The target was a gamma-glutamyl-gamma-aminobutyrate hydrolase family protein from Acidaminococcus intestini.

Target sequence: MALLEKVDGILISGGHDIDPLRYGARPMPYCGRIVPERDEYDLTIFHYGYEHKLPMLGICRGIQIMNVAMGGTVYQDLGQEAHLTHRYMGDMAPKNYPSHETLFSSGSLLHTIFGDKIRTNSFHHQGVCEPGKNVTITALAEDQAVEGIEITGGASFIVGVQWHPEMMFDAPEQLKLFQAFINSCKKNN

Starting minibinder sequence: MSEDLRRRVRLYKVGKTPVLAILGGLSDEEVEEVAKRLSRVLAPFVDEPPESWNEEVLERFYQ

A model of the two together, with the target as the first chain:
């Protein structure tokens, strides 16, 4: 699409579950709703951004899409496949409830943004399993569930997070991720 | 959002993917404003299907 020539940053937002066939897995009954057409255009946009050195930020489903685009895999359900529980409250708490701690690797972009740890919300049942090519896991929940990745070989800012910082709009520390993304977009102008 | 800033920062979609264009330099204060607006636009639709990213929804970024 011609509009991509004027793009300075790409945001891959949340959505339905990723089609397991995209990462070589057999669909299981505990996989939620999938929209394979959405997966295809999100993967296409990611590959374009990667090739053209565009900053990219992935949120929730977006971290999983980024990992799959690089050849990685996804747990179809953390409970069934990894024995982890990350849908802490379901509908029982506000979407900004700081459910658990998330810890960041020293030297990572996420560590530069957030420091050693913050508390994050959590309402996901899928998660990153095997990291793909050039994918580094840089944030983990206290139970070792993947909460953040950083990808090399493209732009200097390609970051995915598993939680929903956009729902934590009253927490100034959560805004820092969006600020870092925007700052990465303006460096090429 | 000021007219000057909205000419330099555009949020639109390609397919159903939100994309950002920044056509000029931004002060630290402007970066903070854009970040708050981006968060505000995304937050109401975290559980919504992709079609919630229509042009009317993205226009709220500028309001």
């Amino acid at each position: 699409m011609a509009l991509l020539e004027k793009v300075d940053g790409i945001l891959i937002s949340g959505g339905h579950d990723i089609d397991p066939l995209r990462y070589g897995a057999r669909p299981m009954p505990y996989c939620g709703r999938i929209v394979p057409e959405r997966d295809e255009y999100d993967l296409t946009i990611f590959h374009y951004g990667y090739e053209h050195k565009l900053p990219m930020l992935g949120i929730c489903r977006g971290i999983q899409i980024m990992n799959v685009a690089m050849g990685g895999t996804v747990y179809q359900d953390l409970g069934q496949e990894a024995h982890l529980t990350h849908r802490y409250m379901g509908d029982m708490a506000p979407k900004n409830y700081p459910s658990h701690e998330t810890l960041f690797s020293s030297g990572s972009l996420l560590h530069t943004i957030f420091g050693d740890k913050i508390r994050t919300n959590s309402f996901h049942h899928q998660g990153v399993c095997e990291p793909g090519k050039n994918v580094t896991i840089t944030a983990l929940a206290e139970d070792q569930a993947v909460e953040g990745i950083e990808i090399t070989g493209g732009a200097s800012f390609i970051v995915g997070v598993q939680w929903h910082p956009e729902m934590m709009f009253d927490a100034p520390e959560q805004l820092k991720l969006f600020q870092a993304f925007i700052n990465s977009c303006k460096k090429n102008n | 959002m000021s007219e000057d800033l909205r000419r330099r920062v555009r949020l639109y979609k390609v397919g159903k993917t939100p994309v950002l264009a920044i056509l000029g330099g931004l002060s630290d204060e402007e970066v903070e404003e854009v970040a708050k607006r981006l968060s505000r636009v995304l937050a109401p639709f975290v559980d919504e299907p992709p079609e919630s990213w229509n042009e009317e929804v993205l226009e709220r970024f500028y309001q």

All structures and binding effects here were computed, so experiments might show something different.

Upon L26I+A35E+P50G, the complex was predicted to form far less readily than with the starting design, which remained the incumbent. Originally, the backbone of binder L26 hydrogen-bonded to target K186, and P50 lay against target R38. A35, in the binder's second helix, rested on target L175, F178 and Q179. The variant could not be placed reliably. A carboxylate beside that largely nonpolar patch was a plausible culprit, but either loop edit could have contributed.

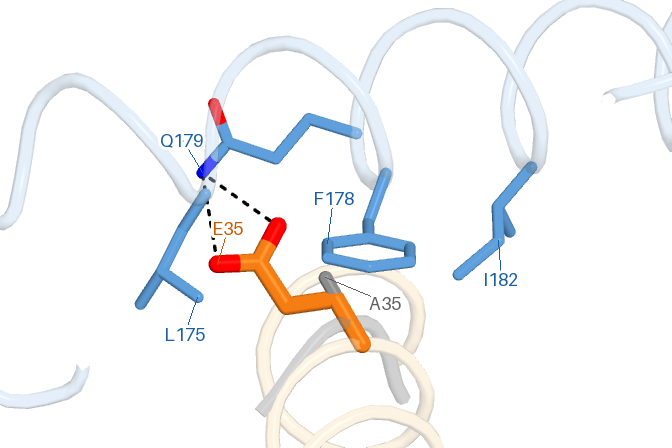
A35E is shown with target L175, F178, Q179 and I182, with the old side chain gray, the new one orange and the target residues blue. Only one of the repeated predictions is pictured each time, with dashes for its possible hydrogen bonds; the text counts only contacts that most of the models share.

The S39A variant brought a gain in predicted affinity and became the incumbent. In the second helix, the serine had hydrogen-bonded to the backbone of target E166 and touched target F178. Alanine gave up that bond and simply nestled against both residues. Binder A43 also reached target F169, while some contacts elsewhere lapsed. Probably a small, nonpolar, helix-favoring residue was worth more here than the hydroxyl.

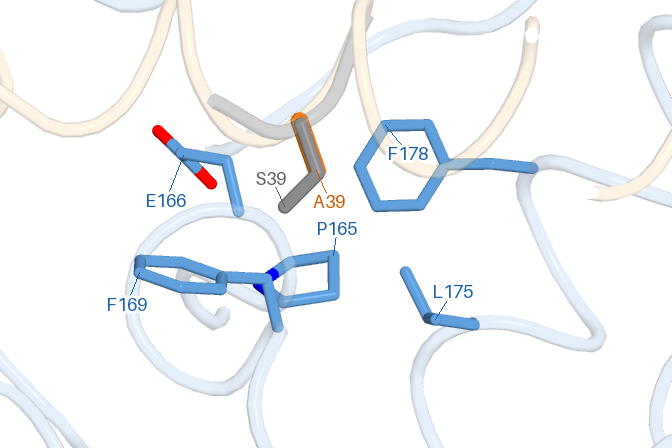
S39A is shown among target P165, E166, F169, L175 and F178.

A39V appeared to have essentially no effect on modelled binding, so alanine stayed. Valine met the same target residues, E166 and F178. Nearby, binder A35 recovered target L175 and binder L42 recovered target F178, but binder A43 lost target M167. The site seemed to accommodate a little more bulk without rewarding it.

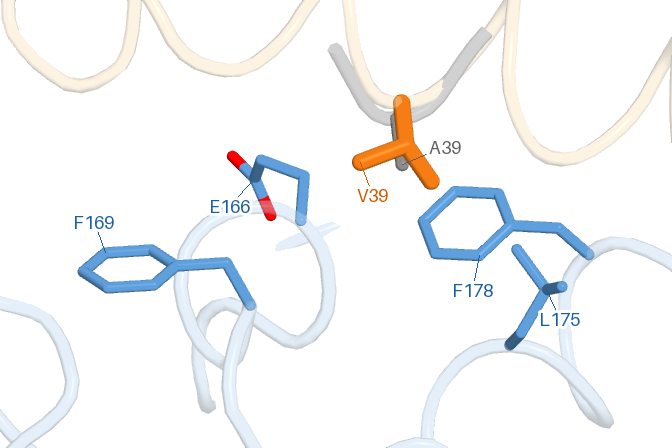
A39V is shown beside target E166, F169, L175 and F178.

As a variant of the incumbent, Y12R+L20A+V34L was predicted to be a far weaker binder and was dropped. In the first strand, binder Y12 had hydrogen-bonded to the backbone of target K6, whereas arginine only grazed target L3. In the second helix, leucine scarcely reached target I182, on which V34 had rested. Alanine at 20 preserved the second strand's backbone pairing with target D8 and G9 but removed nonpolar bulk. Any of these changes could have mattered.

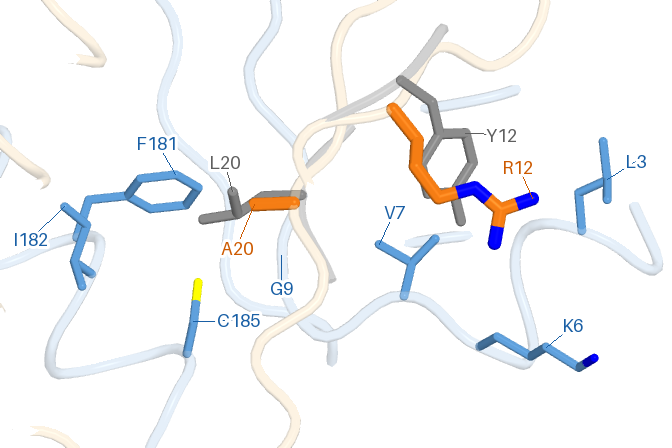
L20A and Y12R are shown with target L3, K6, V7, G9, F181, I182 and C185.

What P18L did to predicted binding was strengthen it, and the edit was carried forward. Both proline and leucine at this second-strand position paired backbone to backbone with target L11. Elsewhere, binder I22 regained a backbone hydrogen bond to target N189, and binder A43 lost target M167 and F169. The contacts gave no clear explanation, though proline fits poorly in most strands, and replacing it may have steadied the pairing edge.

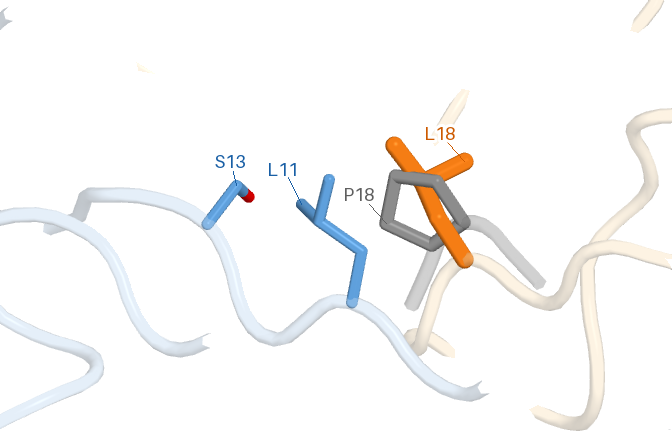
P18L is shown next to target L11 and S13.

With K16P+L23R+K36E, the modelled complex formed more readily, and all three edits entered the incumbent. Proline in the loop at 16 kept the lysine's contacts with target R38 and Y41 but lost target E37. Binder residue 23 still only brushed target N189, and residue 36 still lay on target L175. Packing was added between binder L20, V31 and A43 and target F181, K186 and M167, respectively. Stiffening the loop or removing a positive charge near target R38 might have helped, but no edit could be credited individually.

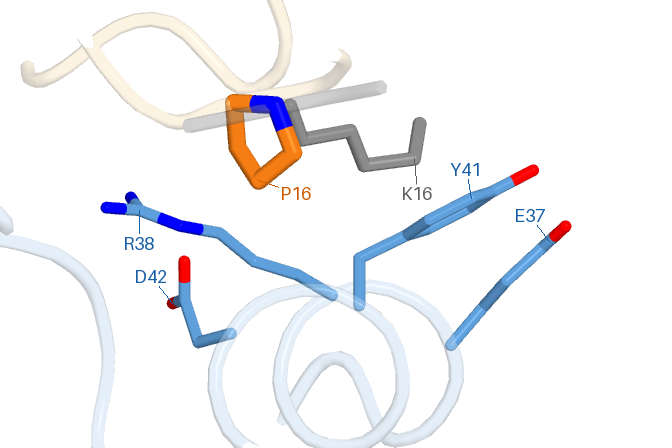
K16P is shown with target E37, R38, Y41 and D42.

The L20Y variant suffered a large loss of predicted affinity and was discarded. Tyrosine kept the backbone bonds to target D8 and G9 and the contact with target F181, and even reached target I182. However, binder V14 came away from target I45, and binder I22 from target K186. The larger, more polar ring probably fitted badly between the target's strand and helix, unsettling the binder's own strands.

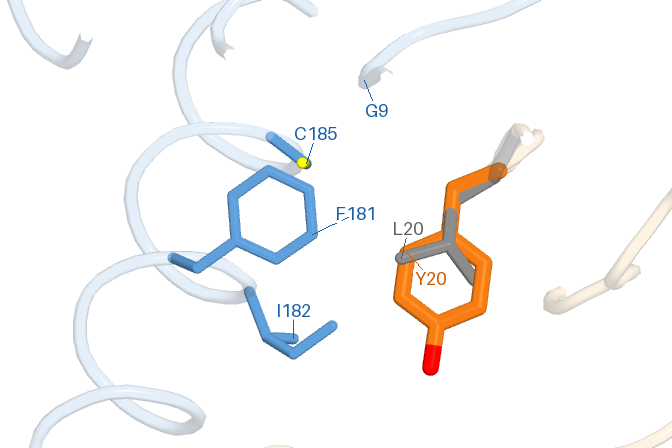
L20Y is shown among target G9, F181, I182 and C185.

L38I appeared to leave computed binding about where it was, and leucine was retained. From the second helix, leucine had touched target L11, F178 and F181, while isoleucine touched target F178 and I182. Binder L20 shifted from target F181 to C185, and contacts with target K186 and N189 thinned. This hydrophobic patch seemed to accept a differently branched side chain of the same size.

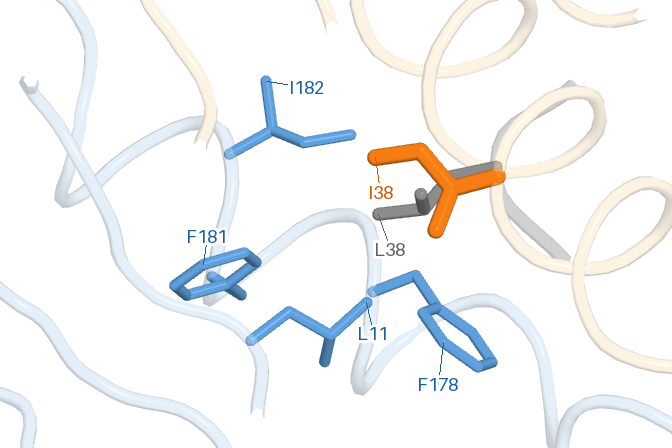
L38I is shown against target L11, F178, F181 and I182.

What K13P+P44L+S52D did to predicted binding was leave it much the same, so the incumbent stood. None of the original residues had held a lasting contact with the target. Afterwards, proline in the first strand just skimmed target L3, and binder loop positions 44 and 52 remained uninvolved. Some contacts shifted elsewhere, but the edited sites were presumably too peripheral to matter much.

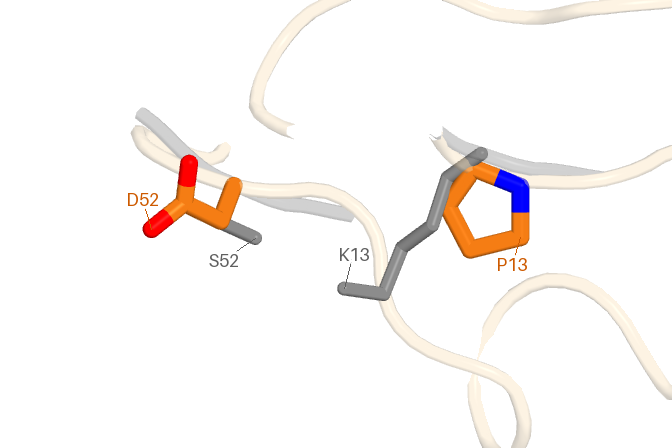
K13P and S52D are shown, with no target residue near enough to be drawn.

Upon A39R, the complex was expected to form less readily, and alanine was kept. Arginine retained target E166 and F178 and extended to target F169, but binder R40 lost its own contact with F169, and binder A43 lost target M167. The long side chain may have crowded its helical neighbors off the surface, while also placing a positive charge directly beside binder R40.

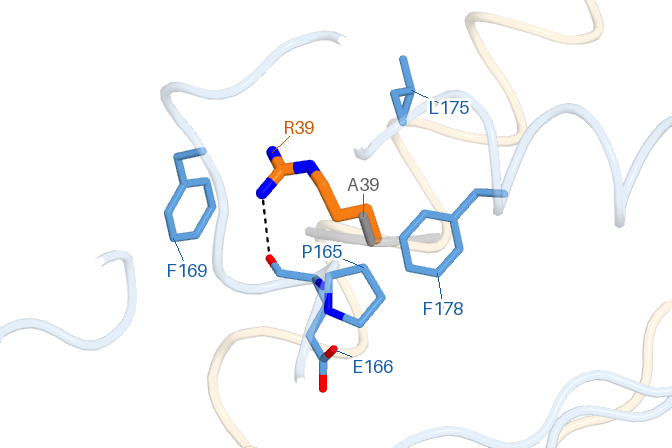
A39R is shown with target P165, E166, F169, L175 and F178.

The V14L variant came out roughly at parity in predicted affinity and was not adopted. Valine in the first strand lay against target L4 and I45, and leucine kept both while adding target L3. The extra reach brought no evident benefit, suggesting that valine already supplied what this nonpolar spot needed.

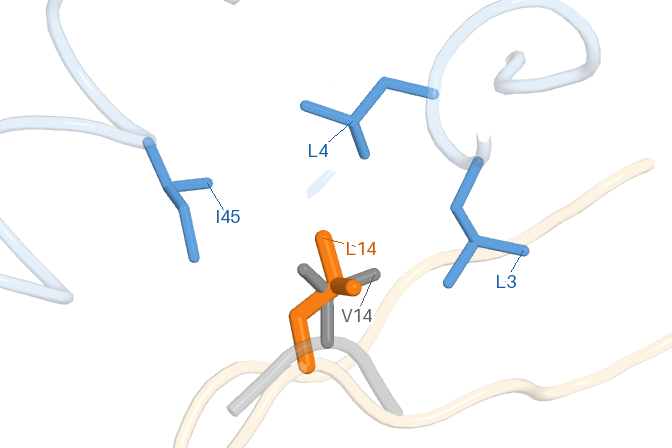
V14L is shown beside target L3, L4 and I45.

V14L+P44L+S52D appeared to make no real difference to modelled binding, leaving the incumbent in place. This time leucine at 14 held target I45 but lost target L4, and binder V46 slipped off target E166. The two edited loop residues again formed no persistent contacts. The result agreed with the earlier variants containing these edits and suggested that all three positions had some latitude.

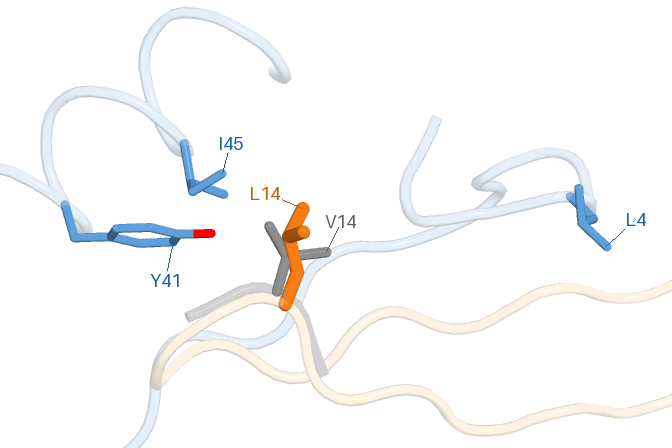
V14L is shown with target L4, Y41 and I45.

As a variant of the incumbent, R23F+A35L+L38A was a far weaker binder by prediction and was set aside. Binder R23 had only brushed target N189, but A35 had sat against target F178 and Q179, and L38 against target L11, F178 and F181. No dependable bound arrangement emerged, so the new contacts were unknown. Enlarging one helix position while hollowing out another could have spoiled the fit around target F178, although the edits were not separated.

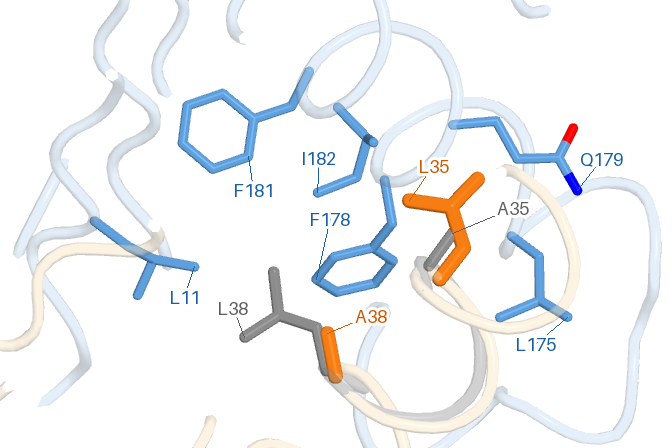
A35L and L38A are overlaid on the earlier design's pose, with target L11, L175, F178, Q179, F181 and I182.

What V19L+L20K+R40K did to predicted binding was weaken it greatly, and none of the edits was kept. In the incumbent, binder V19 lay on target V7 and I10, and L20 paired with target D8 and G9 while touching target F181. Binder R40 leaned on target F169 and formed a salt bridge with target D170. The variant's placement was too uncertain to read. A charge at the hydrophobic site of residue 20 was a reasonable suspect, given that position's sensitivity to tyrosine, but the other edits could not be cleared.

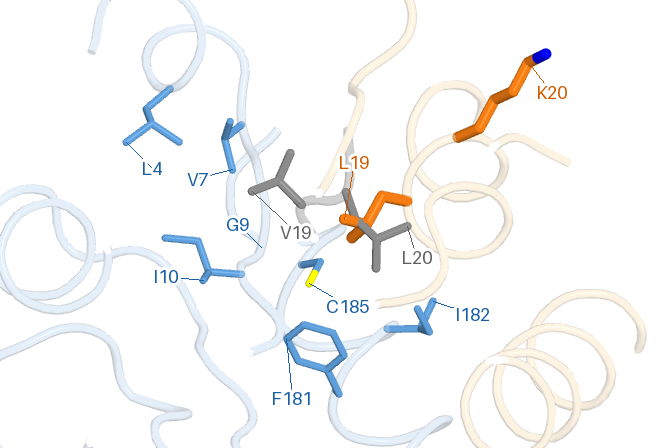
V19L and L20K are overlaid on the earlier design's pose, with target L4, V7, G9, I10, F181, I182 and C185.

After A39W, the modelled complex formed less readily, and the incumbent held. Beyond alanine's contacts with target E166 and F178, tryptophan reached target F169, Q174 and L175 and hydrogen-bonded to the backbone of target P165. Yet binder R40 lost target F169, and binder A43 lost target E166 and M167. As with arginine, a large residue seemed to gain its contacts at the expense of the adjoining helix.

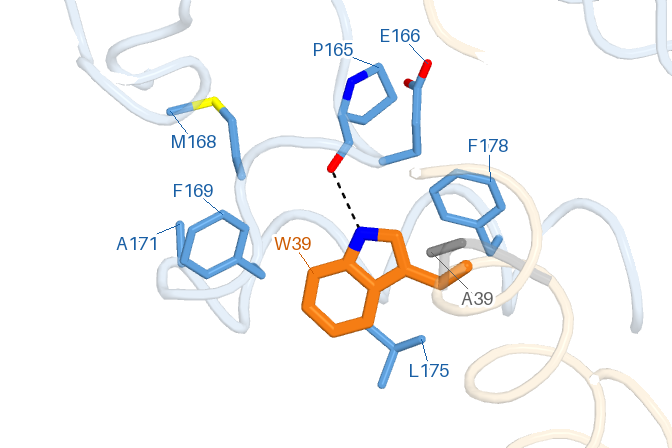
A39W is shown among target P165, E166, M168, F169, A171, L175 and F178.

The best design overall carried K16P+P18L+L23R+K36E+S39A and was predicted to bind far better than the start, with a confidently modelled interface.

Final sequence: MSEDLRRRVRLYKVGPTLVLAIRGGLSDEEVEEVAERLARVLAPFVDEPPESWNEEVLERFYQ

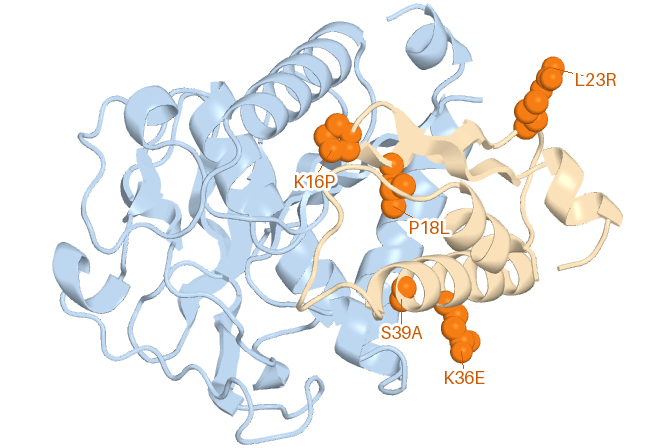
The whole final complex is shown with the target pale blue, the binder pale orange and the side chains of K16P+P18L+L23R+K36E+S39A as orange spheres.

The predictions favored a binder that engaged this target with both a strand and a helix. Binder L18, L20 and I22 made backbone hydrogen bonds along target D8, G9 and L11, supported by binder T17 bonding to target D42 and by binder V19 resting on target V7 and I10. Leucine was preferred to proline at 18. At 20, leucine was also the residue to keep: tyrosine alone was very costly, and alanine and lysine appeared only in combinations that fared far worse. Either valine or leucine served at 14.

Along the helix, the favored design laid nonpolar binder V31, V34, A35 and L38 against the target surface around F178, F181 and I182, with isoleucine tolerated at 38. Combinations that enlarged or charged residue 35, one of which also shrank 38, were strongly disfavored. Further along, binder L42, A43 and V46 covered the region around target E166, while binder R40 and D47 formed salt bridges with target D170 and K95, though none of these was tested alone. Binder P16, R23 and E36 were favored only as a group. The best-supported preference was at binder position 39, facing target E166 and F178, where the predictions favored a small nonpolar side chain, alanine or valine, over polar serine or bulky arginine and tryptophan.